Student: The target is UPF0102 protein A3D55_02590 from Candidatus Jorgensenbacteria: MVEKDSDANRKQSLGKDGEDYACDILERKGYKIIERNFRLQVGEIDIIAKELNGTVVFVEVKTVGKFSFGGLKPEDNMSVAKMKKFRRIASLYANARKEMINENRGYRLDLIALSKVGNDFIARHYENVG

The starting nanobody, numbered sequentially along its chain, is: QVQLVESGGGLAQAGGSLRLSCAASGRTSSITLMAWFRQPPGKEREFVAAGDLETGRTYYADSVKGRFTISRDNAKNTVYLQMNSLKPEDTAVYYCAALAKVVGLYGFLPSYWGQGTQVTVSS

This is the structural model for those sequences.
């Protein structure tokens, strides 16, 4: 049995599946992934991407509960504190990497909410949450 | 405004097949996902399958994976659920559902549901 390969693939799949899935969703929608897991002491950004039109998009990826057709439940939304940190680190990134930011397009903050279905995810992409 | 009309339900024998259709009409250009749910007798409605119209990905509940296939026609206004190898446990009212694009967190998510179609699988 290929337990070594199977265990490594299983752990990687379980630990990364949500973020990898979000990247796949963004790429299928025409985004280019610039960077993942950007971190500073003040916070982190899960995905940094760029739309074809030049807008830089900072993306928070969140796993939510069972898939439903309702909106995000209050417990699944970004808290005020989390949103404040998200805006702060996005601003810091934009200032540090001004060459990445189109002056006319600027940047945007998005949320991708993932609902697990079996071994897969259904994504809801919430644009311009900040 | 979007309207969804299901068809294709009925009686089938165990091991048999049925194909459900869901025709969407109205302002369908905003729809990003079409899904099938089912409600077995005396139970809560449960997810069956979904197709993401923006990415082309498909999703299945574990209980139907390998037996059911979601697809759509070239017009993008009708989705199908091909149900093969039917079991008595598949007996339920099947609902088509659609989700529209979401911008920001302040609005209600527009979601649309059909009236449902009965599927009965006998042994």
């Amino acid at each position: 049995m290929v337990e070594k390969d199977s265990d490594a693939n299983r752990k990687q799949s379980l630990g990364k599946d949500g973020e990898d899935y979000a990247c796949d969703i963004l790429e299928r929608k025409g985004y280019k992934i610039i960077e993942r897991n950007f971190r500073l002491q003040v916070g982190e950004i899960d995905i940094i991407a760029k739309e074809l039109n030049g807008t830089v998009v900072f993306v928070e990826v969140k796993t939510v509960g069972k898939f439903s057709f309702g909106g995000l439940k209050p417990e699944d939304n970004m808290s005020v504190a989390k949103m404040k940190k998200f805006r702060r680190i996005a601003s810091l990134y934009a200032n540090a990497r001004k060459e990445m930011i189109n002056e006319n397009r600027g940047y945007r903050l998005d949320l991708i909410a993932l609902s697990k279905v079996g071994n897969d995810f259904i994504a809801r992409h919430y644009e311009n949450v900040g | 405004q979007v309207q969804l009309v299901e068809s294709g339900g009925g009686l089938a024998q165990a091991g048999g097949s049925l194909r459900l259709s869901c025709a969407a009409s109205g302002r369908t250009s905003s729809i990003t996902l079409m899904a099938w749910f089912r409600q077995p007798p005396g139970k809560e409605r449960e997810f069956v399958a979904a197709g993401d119209l923006e990415t082309g990905r498909t999703y299945y509940a574990d209980s139907v994976k390998g037996r059911f296939t979601i697809s759509r026609d070239n017009a993008k206004n009708t989705v199908y659920l091909q149900m093969n190898s039917l079991k008595p446990e598949d007996t339920a009212v099947y609902y088509c559902a659609a989700l529209a694009k979401v911008v920001g967190l302040y609005g209600f998510l527009p979601s649309y549901w059909g009236q449902g179609t009965q599927v009965t699988v006998s042994s």

Tutor: Every structure and every verdict on binding here comes from computation, not measurement.

Student: What do the nanobody swaps R57A and G104I do together?

Tutor: They are predicted to destabilize the complex greatly. Originally, R57 in CDR2 forms salt bridges with target D24 and D120, while G104 in CDR3 makes a backbone hydrogen bond with target E127. Alanine cannot form those bridges and isoleucine restricts the backbone, but the variant has no reliable pose to show which matters. The starting design remains our template.

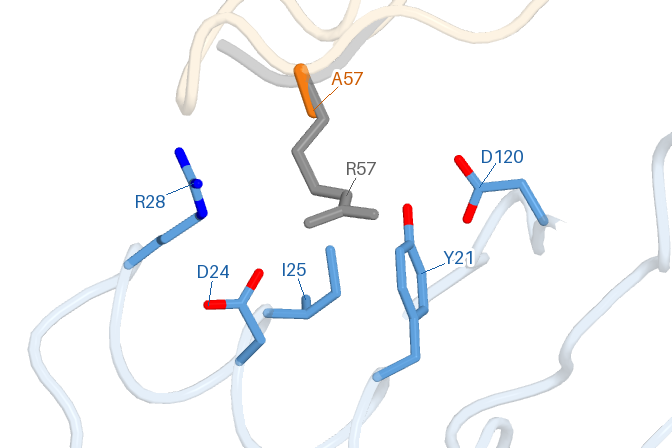
R57A is overlaid on the earlier pose near Y21, D24, R28 and D120, with the old side chain gray, the new one orange and target residues blue. Only one of the repeated predictions is pictured each time, with dashes for its possible hydrogen bonds; the text goes by what most predictions agree on, which may be fewer bonds.

Student: What about R57W with A97L and S111N?

Tutor: The modelled interface deteriorates, so the template stays. A97 and S111 in CDR3 both lie against target loop residue F69. Larger side chains might crowd that ring, and tryptophan removes the charge at 57, but the pose is too uncertain to test either idea.

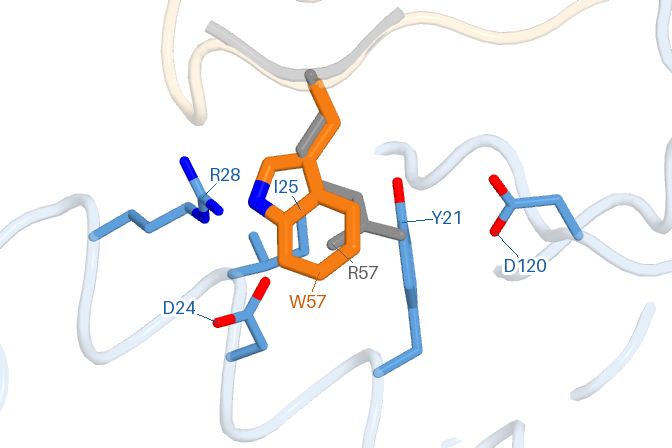
R57W is overlaid on the earlier pose near target Y21, D24, R28 and D120.

Student: And R57D, Y59R and L105F?

Tutor: The predicted effect is strongly negative, and none is kept. In the template, Y59 in CDR2 rests on target D120, F121 and I122, and L105 in CDR3 on target Y126 and V129. Aspartate at 57 could repel the acids that arginine paired with, though no trustworthy pose emerges and the blame cannot be divided.

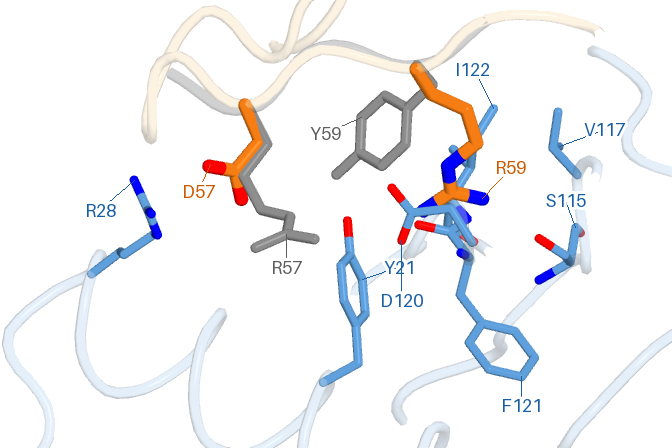
Y59R and R57D are overlaid on the earlier pose near target Y21, R28, D120 and I122.

Student: How do L99E, L105F and Y106R, all in CDR3, fare?

Tutor: The modelled interface improves, making this the new template. L99 packed against target F69 and R124; glutamate keeps the F69 contact and forms a salt bridge with R124. F105 moves to target P74, and position 106 has no consistent partner before or after. The charge pairing is a plausible explanation, but it is not isolated.

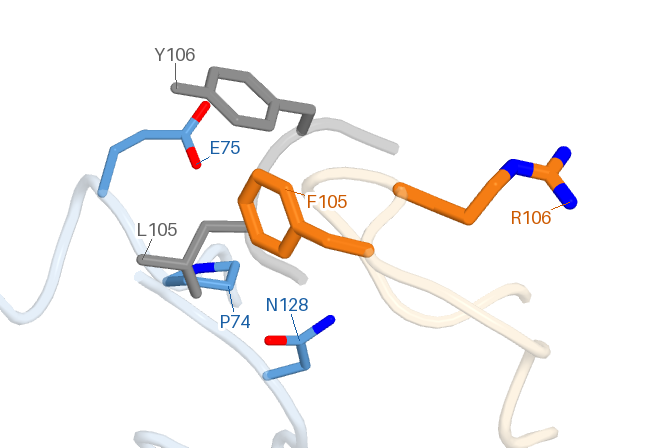
L105F and Y106R appear near target P74, E75 and N128, with the old binder overlaid on the new pose.

Student: What happens with E54Y and E99Q?

Tutor: They are predicted to destabilize the complex severely, so we keep the template. E54 in CDR2 pairs with target K29, and E99 with target R124. Both replacements are uncharged, which suggests that at least one of these bridges matters, although the variant cannot be placed with confidence.

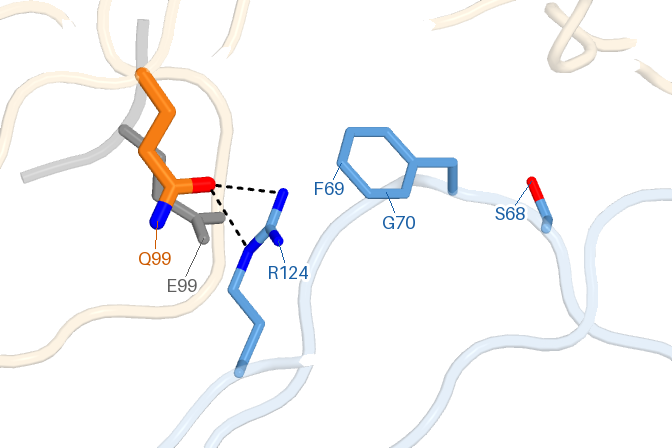
E99Q is shown with target S68, F69, G70 and R124.

Student: What comes of A35L and F108R?

Tutor: The predicted effect is positive, and both enter the template. A35 in CDR1 touched only target F69, whereas leucine also reaches F67, a natural fit for a greasy side chain. In CDR3, F108 lay on target K73, and arginine lies along G71 and L72 instead. Framework residues F37 and F47 lose contact with target F67, so the packing rearranges, and neither swap earns sole credit.

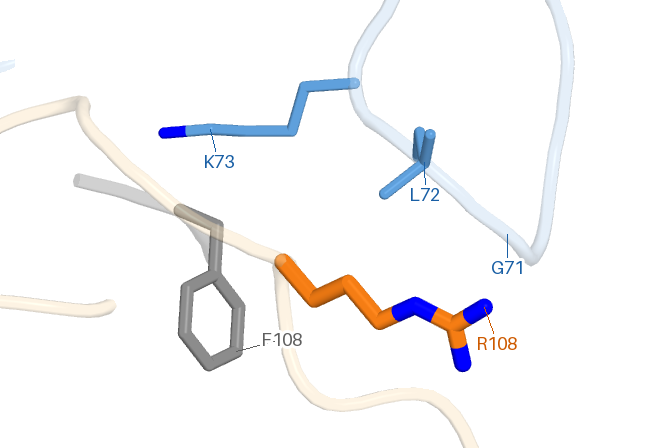
F108R is shown with target G71, L72 and K73.

Student: How about G56D, F105H and L109I?

Tutor: The modelled interface is about as good as before, and the template stands. G56 in CDR2 only grazed target R28, and aspartate finds no lasting partner. F105, which in this template hydrogen-bonds to target K73 through the backbone and touches target L111, Y126 and V129, keeps only V129 as histidine. I109 retains target R124 but loses K73. A new hydrogen bond from E99 to the backbone of target G70 may compensate.

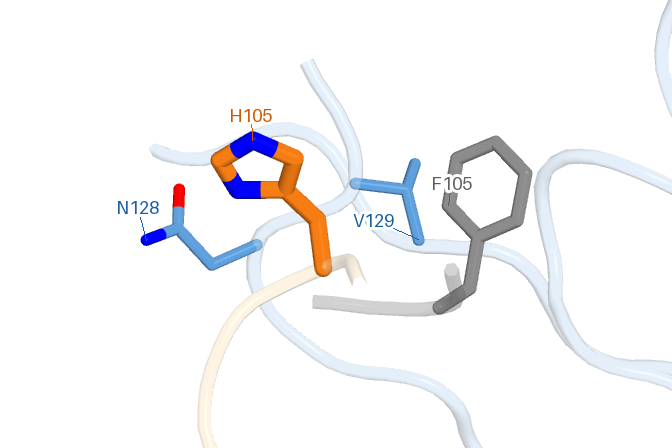
F105H appears near target N128 and V129, with the old binder overlaid on the new pose.

Student: And Y59I alone?

Tutor: It is predicted to stabilize the complex and is carried forward. Tyrosine touched target Y21, D120, F121 and I122 and hydrogen-bonded to the F121 backbone. Isoleucine gives up that bond and sits against V117, D120 and I122, while framework F47 gains contact with target I122. I infer that these hydrophobic strand residues suit a compact, branched side chain better.

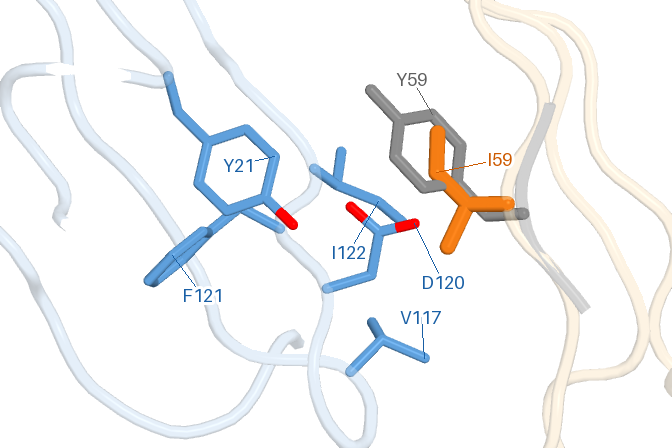
Y59I is shown with target Y21, V117, D120, F121 and I122.

Student: What does R57L do by itself?

Tutor: The predicted effect is neutral, and R57 stays. Leucine still packs on target R28 but loses Y21, the hydrogen bond to F121, and the bridges to D24 and D120. Relief of repulsion from R28, plus a new bridge from nanobody K65 to target D120, may offset that. Arginine is therefore dispensable here, which cautions against blaming the earlier losses on its removal alone.

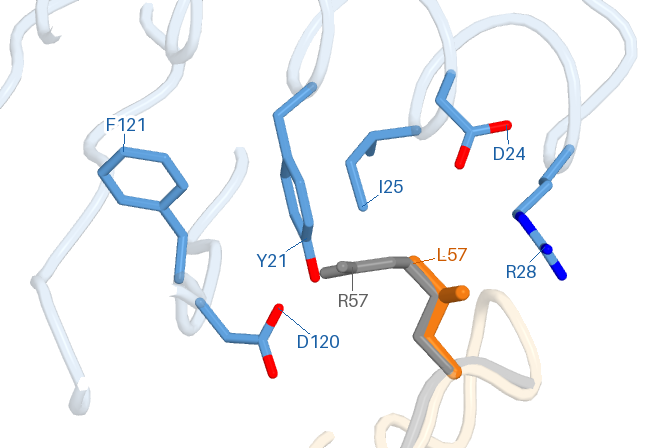
R57L is shown with target Y21, D24, R28, D120 and F121.

Student: What about L33W with F105I?

Tutor: The modelled interface deteriorates, and both are dropped. L33 in CDR1 spans target F67 and I122; tryptophan leaves F67 and adds A123, hydrogen-bonding to its backbone. I105 keeps target V129 and gains M78 but loses the K73 hydrogen bond. Histidine lost that bond too in a neutral design, so position 33 is a reasonable suspect, though unproven.

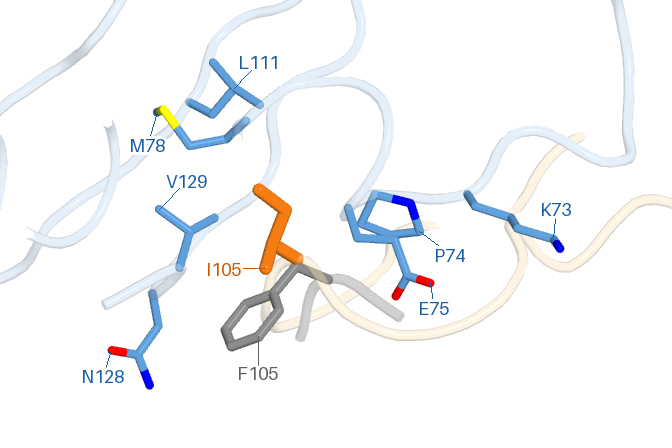
F105I is shown with target K73, M78 and V129.

Student: Does Y112W in CDR3 change anything?

Tutor: The predicted stability is essentially unchanged, as is our template. Either ring merely brushes target F69, so the larger one probably has little extra surface to bury.

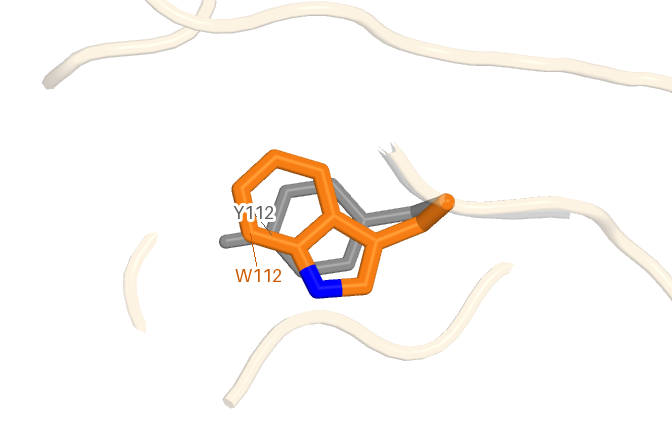
Y112W is shown with no target residue near enough to draw.

Student: How does T55F in CDR2 fare?

Tutor: The predicted effect is sharply negative, so threonine remains. It nestles against I25, R28 and K29 on the target helix, with a backbone hydrogen bond to R28. Phenylalanine keeps only I25, and R57 loses its bridge to target D24. The ring seems too bulky to let the loop sit close.

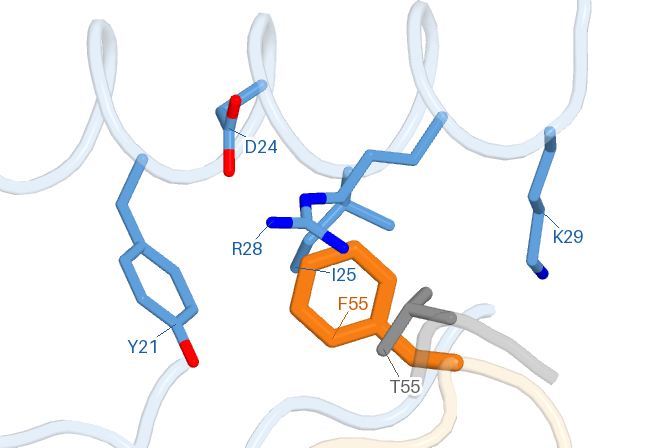
T55F is shown with target D24, I25, R28 and K29.

Student: And D52S, in the same loop?

Tutor: It is predicted to destabilize the complex and is not kept. D52 only skims target I25 and A123, serine has no steady contact, and I59 gains target F121. These contacts do not explain the loss; perhaps aspartate helps shape CDR2.

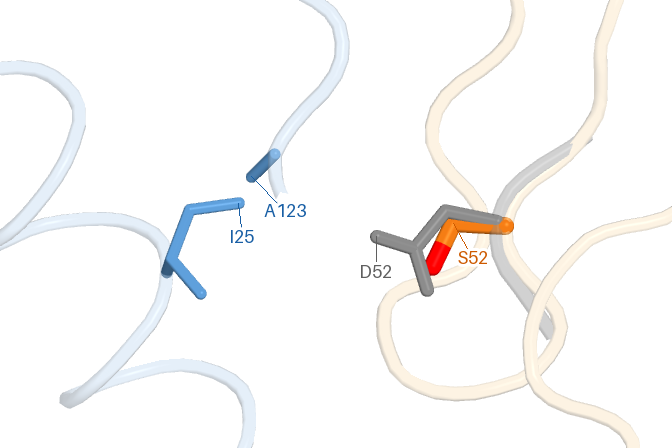
D52S is shown with target I25 and A123.

Student: What is the result of L33P?

Tutor: The modelled interface deteriorates greatly, so leucine stays. No dependable pose is found. Proline probably cannot span target F67 and I122 as leucine does, and it may also distort the backbone.

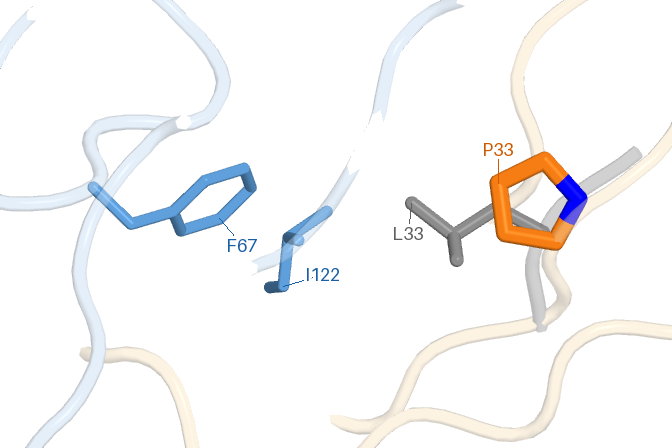
L33P is shown with target F67 and I122.

Student: What about A50F, G56A and F105Y?

Tutor: Together they are predicted to destabilize the complex substantially, and the template is retained. In CDR2, F50 presses on target I122, which alanine hardly reached, while L33 and F47 both lose that contact. A56 just grazes target R28, as glycine did. Y105 keeps the bond to target K73 but loses V129. The new ring at 50 may displace useful packing, though no swap is isolated.

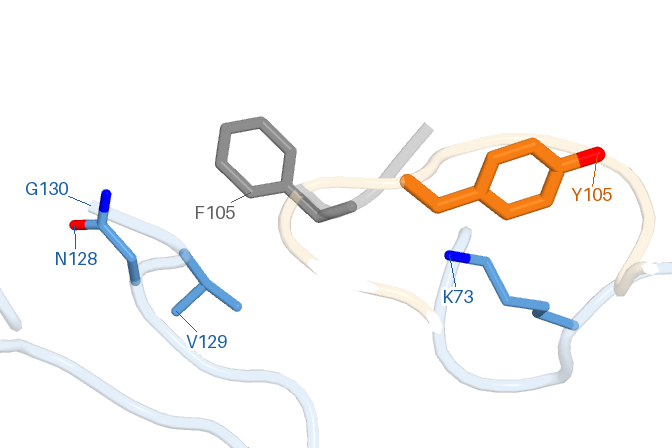
F105Y is shown with target K73, N128, V129 and G130.

Student: Which design is best overall?

Tutor: The template carrying A35L, Y59I, L99E, L105F, Y106R and F108R. It is predicted to bind far better than the start, with moderate confidence in its modelled interface.

Its sequence is: QVQLVESGGGLAQAGGSLRLSCAASGRTSSITLMLWFRQPPGKEREFVAAGDLETGRTIYADSVKGRFTISRDNAKNTVYLQMNSLKPEDTAVYYCAAEAKVVGFRGRLPSYWGQGTQVTVSS

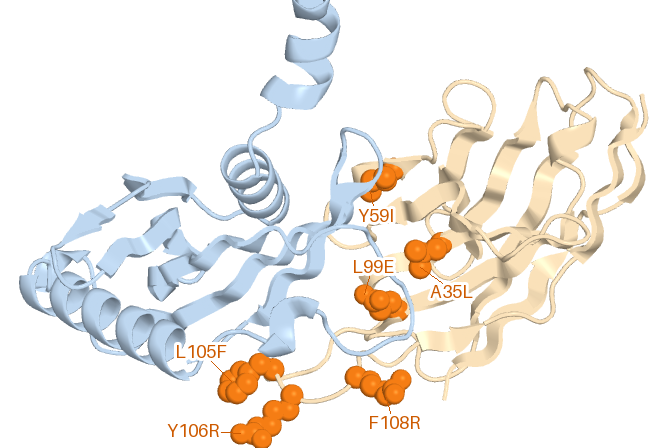
The final complex shows the target in pale blue, the binder in pale orange and side chains changed from the start as orange spheres.

Student: So what does this target want from a binder?

Tutor: The predictions favor hydrophobic packing flanked by matched charges. Target F67 and F69 are covered by nanobody L33, L35, F37, A97, S111 and W113, and target V117 and I122 by F47 and I59. Aliphatic side chains suit 33, 35 and 59, with the most direct evidence for isoleucine at 59.

Against the target helix, they favor a small residue like threonine at 55, with aspartate kept at 52. Glutamates at 54 and 99 complement target K29 and R124, although their individual contributions are unresolved. In CDR3, F105, R108 and L109 cover the target loop at L72 and K73 and nearby R124, Y126 and V129. Position 57 accepts arginine or leucine, and 112 tyrosine or tryptophan.

The predictions argue against a bulky ring at 55, proline at 33, serine at 52 and neutralizing both glutamates. Large aromatics at 33 or 50 are also suspect, though they appear only alongside other swaps.